# Nanobody variants against a bacterial Roadblock/LAMTOR2 domain

The target is a bacterial Roadblock/LAMTOR2 domain-containing protein, and the sequence used here may be just one domain of it.

Target sequence: MFQAVLKEIVENTEGGIATLLMDFEGIAVDSYSRNGAEFDISTIGAEFSVVLKSIQRAAEMLEAGPTAEVAIQAEKVTTLIRVVNNAYFVAFSMSPDANMGKARYMLRTKVPLLLKELS

Starting nanobody (VHH, 118 residues): QVQLVESGGGLVQPGGSLRLSCAASGFTISDAPMTWVRQAPGKGPEWIAAIGLSGRTNRTDSTKGRFTISRDNAKNTLYLQMTSLKPEDTALYYCAKRVIKDNGRYYRGPGTQVTVSS

The predicted pose of the binder on its target:
């Protein structure tokens, strides 16, 4: 169930590399990587949970409400992180030239399917 | 009824190895993320390693690659292979099942004591 949705996000976004469903304690629920991926997203996923906690602390200081999305646009990899609920997030890594609009669309439309199984 | 029972702990000398087992019943072990956690006396619990639904693993840096999580779906059993044990690894080790539909909830076993001492 989770694997199929995670795969759809990657496979329907040109430049998609990998997706990860993880809790905020750093424990991976499931992941998908396109063949030939240079890194295992679940190996680095715990660092995303730490980063998200720090970002949420800053958002609270700004009185901004819950964090919904974080984008890390780097020279060789872009990672888009979508908070699913207060327990889980999805990280989606892609090439830096991937279509961000498509990536956000895939997360917006597919993450609710994950949420149904997480709630 | 979910039950988790750990075994394989004991007294071991520094540099030694142990394999801990966690026998699961009341659920299929591959249907939930599973973790190993340890708790030393007077300290809070420390997450060590996890295995996800599709079998991918992640682990804490603090053990510096000495501990490996695995599972045997046919035996419904989770394992922790520990090598190069140090006195600092002395703790109660327990496995935990992540309750996917409950924020922050885990089922855990009673644990198995690992003592690393000369």
């Amino acid at each position: 169930m989770f694997q199929a949705v995670l795969k759809e996000i990657v496979e329907n976004t040109e430049g998609g590399i990998a997706t990860l469903l993880m809790d905020f304690e750093g424990i991976a629920v499931d992941s998908y990587s396109r063949n030939g991926a240079e890194f295992d997203i679940s190996t680095i996923g715990a660092e995303f949970s730490v980063v998200l906690k720090s970002i949420q602390r800053a958002a609270e200081m700004l009185e901004a409400g819950p964090t919904a999305e974080v984008a890390i646009q780097a020279e060789k990899v872009t990672t888009l992180i979508r908070v699913v609920n207060n327990a889980y997030f999805v990280a989606f890594s892609m090439s830096p030239d991937a279509n961000m609009g498509k990536a956000r669309y895939m997360l917006r439309t597919k993450v609710p399917l994950l949420l149904k199984e997480l709630s | 009824q979910v039950q988790l029972v750990e075994s394989g702990g004991g007294l071991v000398q520094p540099g030694g190895s142990l394999r801990l087992s966690c026998a699961a019943s009341g659920f299929t072990i591959s249907d939930a993320p599973m973790t190993w956690v340890r708790q030393a006396p007077g300290k809070g619990p420390e997450w060590i390693a996890a295995i996800g639904l599709s079998g991918r693993t992640n682990r804490t840096d603090s053990t510096k690659g000495r501990f490996t999580i695995s599972r045997d779906n046919a035996k419904n059993t989770l394992y922790l292979q520990m090598t190069s044990l140090k006195p600092e690894d002395t703790a109660l080790y327990y496995c935990a099942k992540r309750v996917i539909k409950d924020n922050g909830r885990y089922y855990r076993g009673p644990g198995t004591q690992v003592t690393v001492s000369s």

The site centres on the target's strand and loop residues M22 to S31, where hydrophobic I27 and V29 lie among acidic D23, E25 and D30. Around them are helical residues such as F2, Q3, S42, E117 and L118, along with A87 in a loop and Y88 in a strand.

All structures and binding effects described here come from modelling, and none is an experimental result. Numbering runs sequentially along each chain, without an antibody scheme. Each variant is compared with the parent sequence, meaning the best design up to that point, which changes only when a variant ranks higher.

## L53T

Binder L53, in CDR2, rests against target F2 and V29, and its backbone hydrogen-bonds to that of V29. With threonine here, predicted binding is much weaker. The variant cannot be placed reliably on the target, but a shorter, partly polar side chain probably covers this hydrophobic patch poorly.

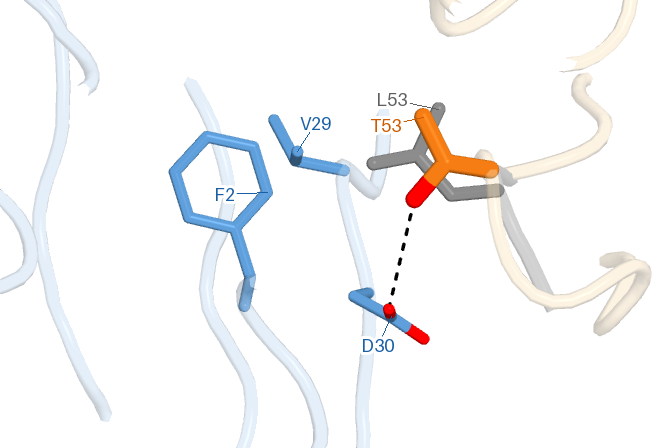
L53T beside target F2, V29 and D30, with the old side chain in gray, the new one in orange and target residues in blue. Each close-up shows one of several predicted models, with close polar atoms joined by dashes; the text counts only contacts that most of the models share.

## G52K

Next door in CDR2, G52 only grazes target A28 and V29. The lysine variant ranks lower, and its position on the target is uncertain. Although target D30 offers an opposite charge nearby, lysine may be too long for the space.

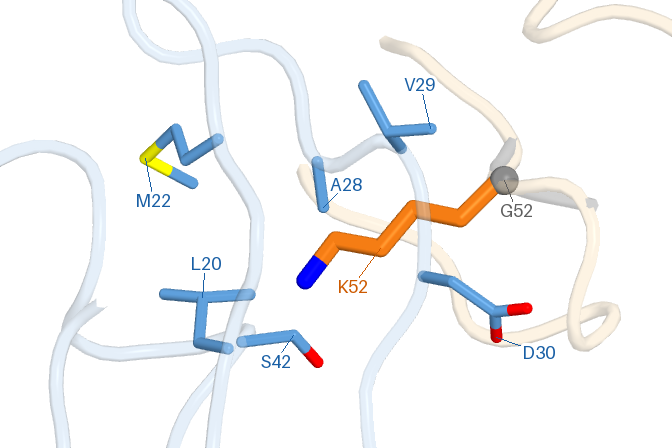
G52K overlaid on the parent pose, near target A28, V29, D30 and S42.

## N103T

In CDR3, N103 lies against target A87. Threonine is predicted to boost binding, so N103T joins the parent sequence.

T103 touches both A87 and Y88 of the target, plausibly because its methyl-bearing branch suits their nonpolar surfaces. Elsewhere, binder W47 gains a hydrogen bond to the target's E25 backbone and contact with G26, while binder A50 leaves target I27. Binder R98 moves its salt bridge from target D23 to E25 and loses its hydrogen bond to Y88. The benefit may therefore be partly indirect.

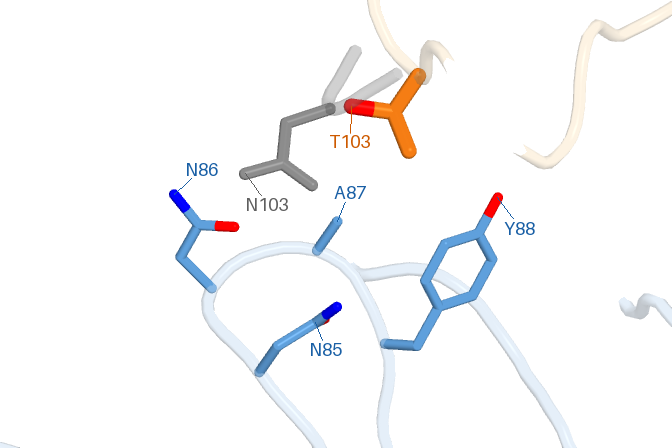
N103T with target N85, N86, A87 and Y88.

## S54H

CDR2 residue S54 hydrogen-bonds to target Q3 and D30. The histidine variant is expected to be a much weaker binder. No dependable binding geometry emerges, though it seems likely that a bulky ring cannot make the close polar contacts available to a small hydroxyl.

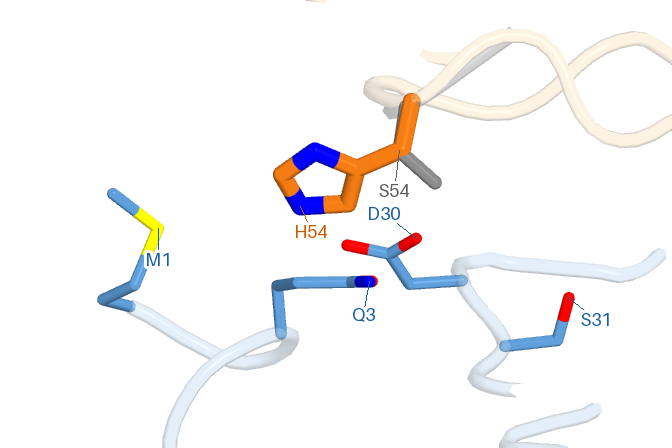
S54H superimposed on the parent pose, beside target M1, Q3, D30 and S31.

## N58E

N58, also in CDR2, hydrogen-bonds to the backbone of target G26 and sits against S42. Glutamate is predicted to diminish binding sharply, leaving no well-defined complex. Asparagine's amide can donate a hydrogen bond to a backbone carbonyl and a carboxylate cannot, which may account for the loss.

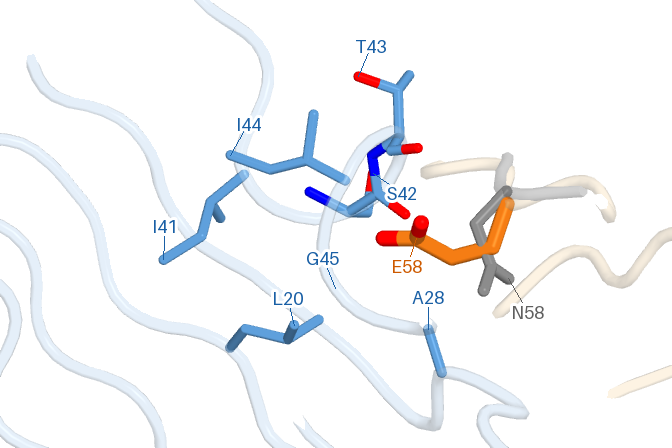
N58E laid onto the parent pose, near target A28, S42 and T43.

## G52D

This mutation puts aspartate in place of binder G52, which makes only glancing contact with target A28 and V29. Predicted binding is stronger, and G52D is carried forward with N103T.

D52 fits against target A28, V29 and D30. Binder R98 returns from target E25 to D23 and regains its hydrogen bond to Y88, and binder Y106 hydrogen-bonds to D23. Binder W47 gives up its contacts with target E25 and G26. Charge alone would argue against an aspartate so close to target D30, so the likely gain is that a short side chain fills space that glycine leaves empty.

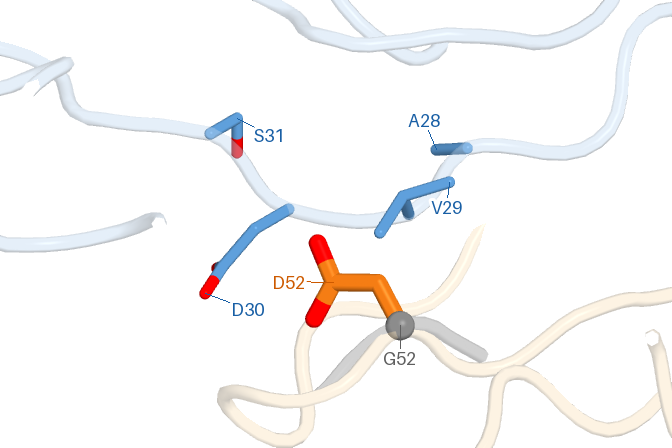
G52D with target A28, V29, D30 and S31.

## R98Y

CDR3 residue R98 forms a salt bridge with target D23, and both leans on and hydrogen-bonds to Y88. With tyrosine in its place, the design ranks lower.

Y98 hydrogen-bonds to target D23 and Y88 and lies against D23 and I27. The binder's S54 backbone gains a hydrogen bond to target D30 and its I100 reaches V29, while its Y106 loses the bond to D23. These additions apparently do not make up for removing a positive charge from an acidic part of the site.

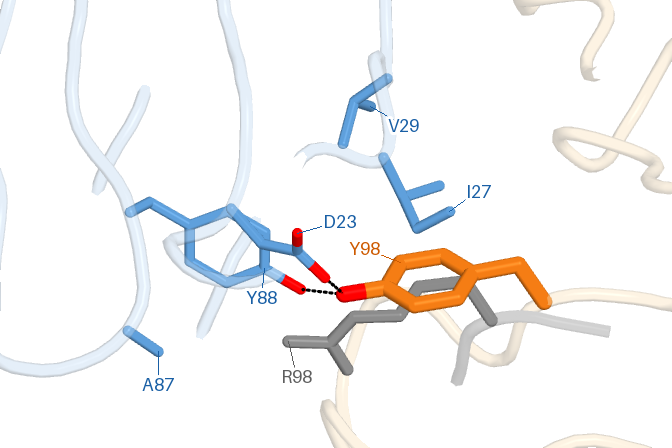
R98Y among target D23, I27, V29 and Y88.

## R98F

Here phenylalanine replaces the same arginine, the partner of target D23 and Y88. Predicted binding is far weaker.

F98 touches target D23 and I27 without any polar bond. The nanobody shifts, taking its P33 off target V29 and its T35 and W47 off I27. The order of arginine, then tyrosine, then phenylalanine suggests that this spot prefers a salt bridge, partly accepts a hydroxyl, and poorly tolerates a bare ring against the carboxylate.

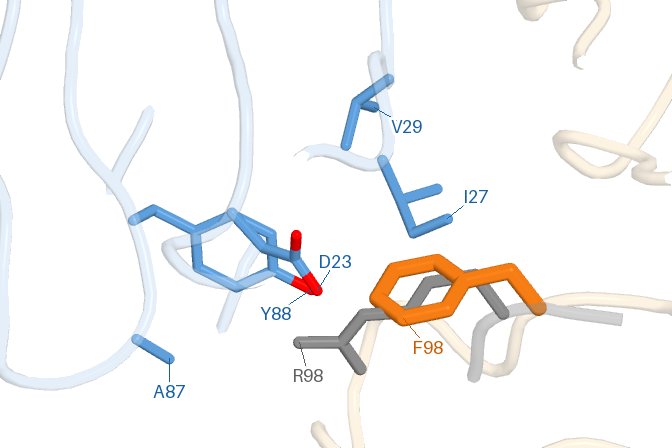
R98F among target D23, I27, V29 and Y88.

## P33V

P33, in CDR1, contacts target V29. The valine variant is expected to be a stronger binder, making the parent sequence P33V/G52D/N103T.

V33 still meets target V29. Binder W47 recovers its hydrogen bond to the target's E25 backbone and its contact with G26, and binder T103 again touches Y88. The hydrogen bonds from binder R98 to target Y88 and from binder Y106 to target D23 disappear. Replacing rigid proline may let the loop settle differently, but the contacts give no clear explanation.

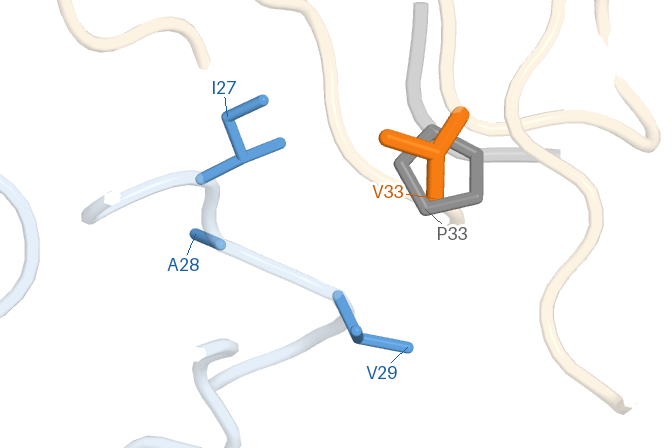
P33V beside target I27, A28 and V29.

## L53Q

Binder L53 still covers target F2 and V29 and pairs with the V29 backbone. Changing it to glutamine is predicted to diminish binding greatly, and no trustworthy placement results. Glutamine has the reach that threonine lacks, so the loss of hydrophobic character looks like the shared problem.

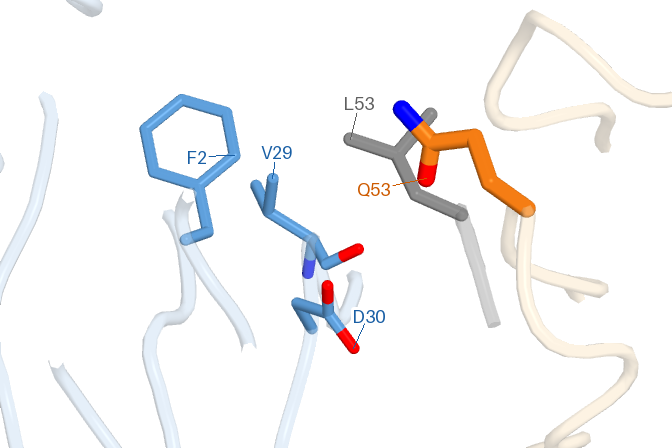
L53Q overlaid on the parent pose, with target F2, V29 and D30.

## D52E

Binder D52 lies against target A28, V29 and D30, and glutamate extends it by one methylene at the same charge. This variant ranks lower.

E52 keeps those contacts, remains near the like charge of D30, and adds hydrogen bonds to target S31, including its backbone, and to S42. The contacts do not explain the drop. Ordering a longer side chain and stripping away its water may cost more than the new bonds return.

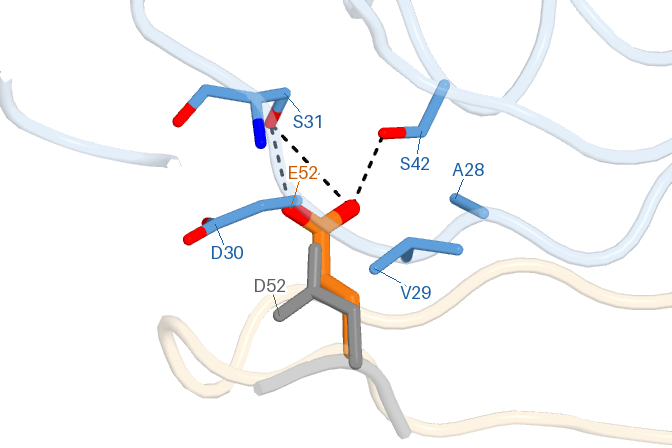
D52E with target A28, V29, D30, S31 and S42.

## N58K

In the current parent sequence, N58 hydrogen-bonds to the target's G26 backbone. Lysine makes predicted binding much weaker.

K58 merely brushes target T43. Binder T35 also loses target I27, and binder W47 loses E25 and G26. Lysine can donate hydrogen bonds, but it is probably too long to do so where asparagine does.

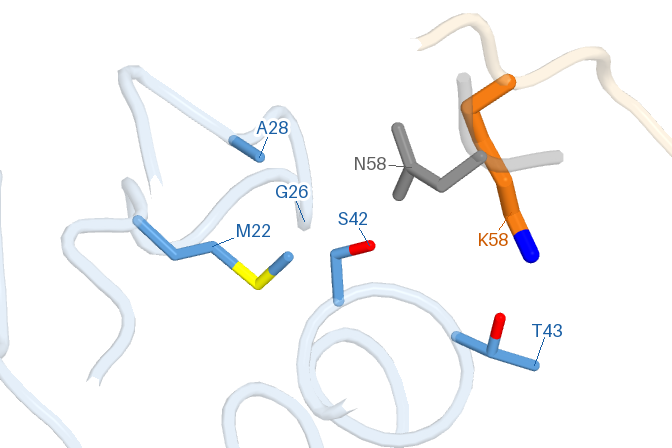
N58K near target G26, A28, S42 and T43.

## L53K

Lysine now replaces the binder leucine that sits on target F2 and V29. The variant ranks far lower, with no reliable docked arrangement. Despite its aliphatic stem, lysine presumably brings a charge onto a nonpolar patch, a mismatch like those of threonine and glutamine.

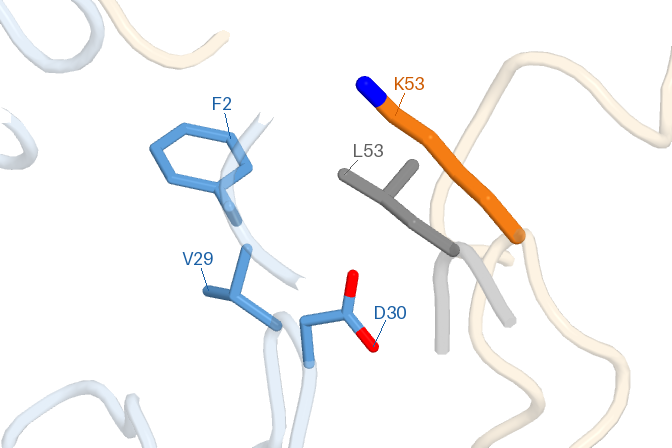
L53K superimposed on the parent pose, with target F2, V29 and D30.

## N58D

Aspartate closely matches the shape of binder N58, the hydrogen-bond partner of the target's G26 backbone. The result is expected to be a far weaker binder, and its orientation is unresolved. With size essentially unchanged, the likely causes are the missing amide donor and the added negative charge, which this mutation cannot separate.

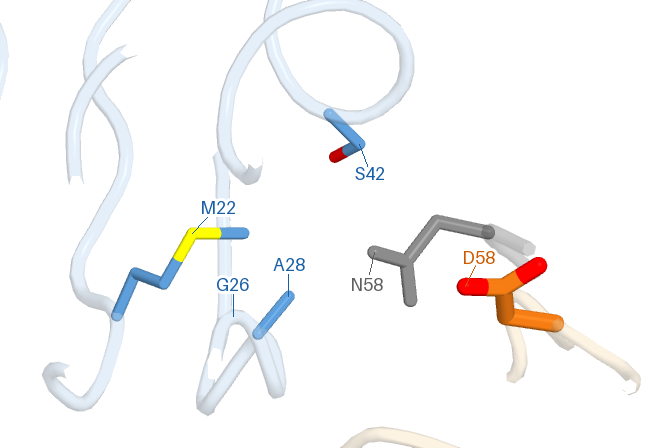
N58D near target M22, G26, A28 and S42.

## N58E with P33V/G52D/N103T

Glutamate again replaces binder N58 at the target's G26 backbone, this time with V33 and D52 present. Predicted binding is once more much weaker, without a credible model of the complex. The preference for asparagine appears to hold in both backgrounds.

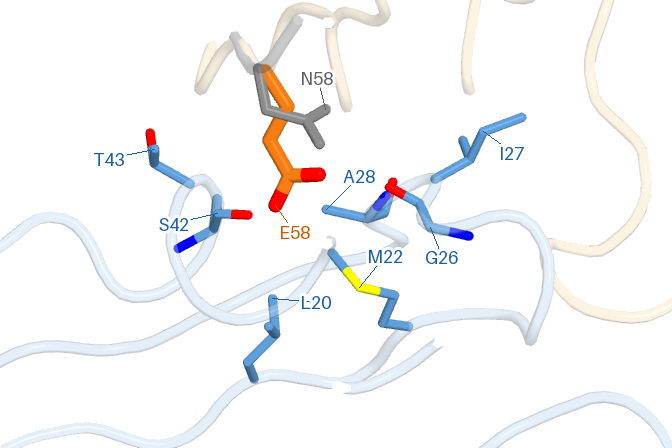
N58E laid onto the parent pose, near target G26, I27, A28 and S42.

## D52M

Binder D52 touches target A28, V29 and the like-charged D30, and methionine puts a longer, neutral side chain there. The mutation is predicted to diminish binding severely. The new contacts cannot be assigned with confidence, but any relief of charge repulsion seems to be outweighed by the extra length or lost polarity.

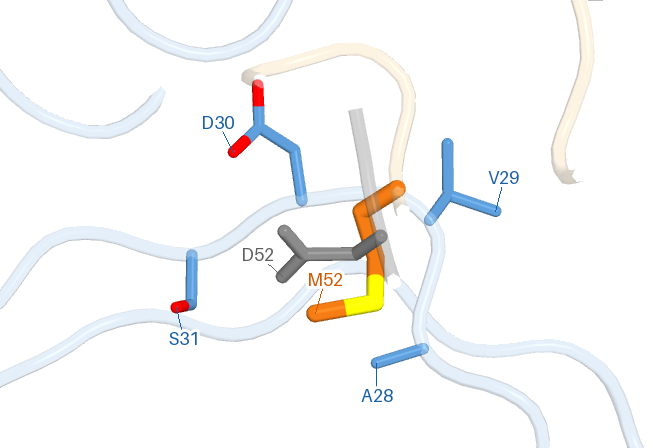
D52M with target A28, V29, D30 and S31.

## D52Y

Tyrosine brings an aromatic ring to where binder D52 meets target A28, V29 and D30. This variant ranks far lower and has no settled position on the target. Crowding is a plausible cause, since lysine, glutamate, methionine and tyrosine are all larger than aspartate and each ranks below its own parent sequence.

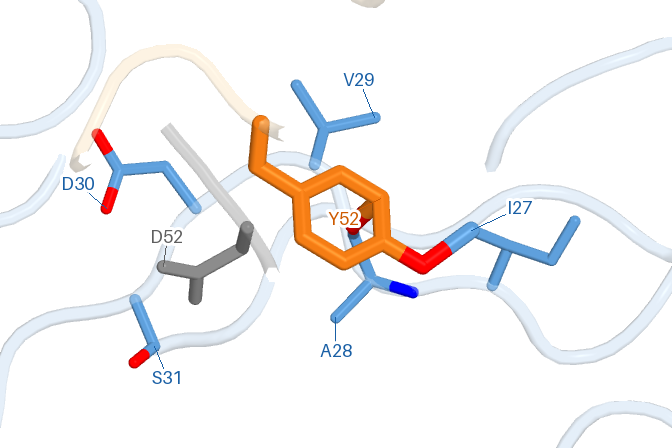
D52Y beside target residues I27 to S31.

## V99A

V99, in CDR3, has only marginal contact with target Y88. With alanine, predicted binding is weaker. A99 skims Y88 in much the same way, so direct contacts do not account for the difference. Valine may help support the loop between binder R98 and I100.

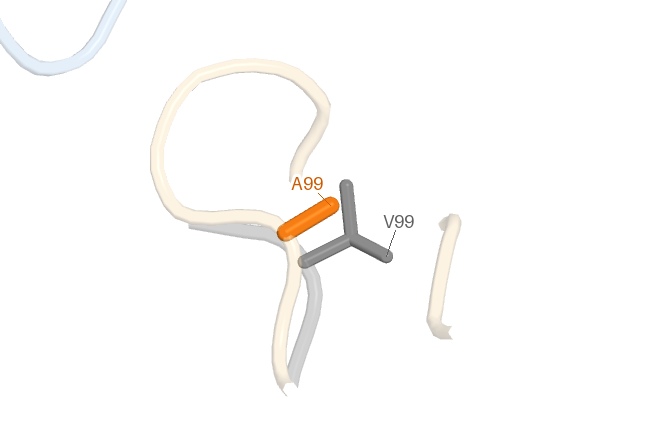
V99A in the binder, with no target residue close enough to be drawn.

## The highest-ranking design

P33V/G52D/N103T leads the series. Its predicted binding is much stronger than that of the starting nanobody, and its interface is modelled with confidence.

Its sequence: QVQLVESGGGLVQPGGSLRLSCAASGFTISDAVMTWVRQAPGKGPEWIAAIDLSGRTNRTDSTKGRFTISRDNAKNTLYLQMTSLKPEDTALYYCAKRVIKDTGRYYRGPGTQVTVSS

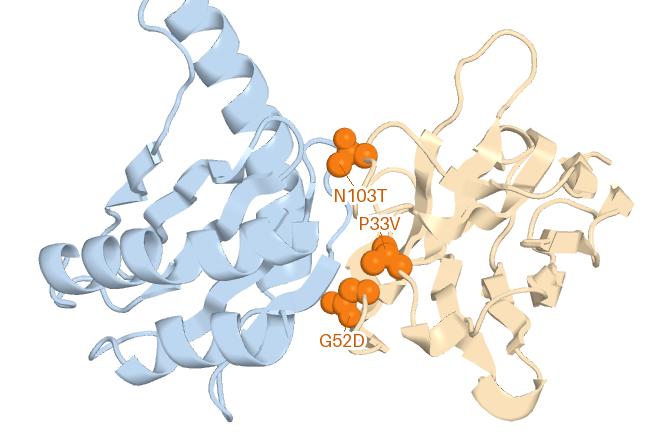
The whole complex, with the target in pale blue, the binder in pale orange and the P33V/G52D/N103T side chains as orange spheres.

## What this target wants from a binder

The predictions favor nonpolar cover for target F2, I27 and V29. In the top design, binder L53 and I100 meet F2, binder V33 and L53 meet V29, and binder T35, W47 and R98 lie against I27. Leucine is preferred at position 53 over every polar or charged replacement tried, and valine over proline at 33. T35, W47 and I100 are never mutated, so their roles rest on modelled contacts alone.

Elsewhere in CDR2, the predictions favor compact polar side chains: aspartate at 52, serine at 54 for target Q3 and D30, and asparagine at 58 for the target's G26 backbone. They argue against longer residues at 52, histidine at 54 and either charge at 58.

In CDR3, they favor arginine at 98 to pair with target D23 and E25, valine over alanine at 99, and threonine at 103 against target A87 and Y88. Aromatic replacements at 98 are disfavored, especially without a hydroxyl. The site's acidity is no general reason to add positive charge, since lysine at 52, 53 or 58 is predicted to diminish binding.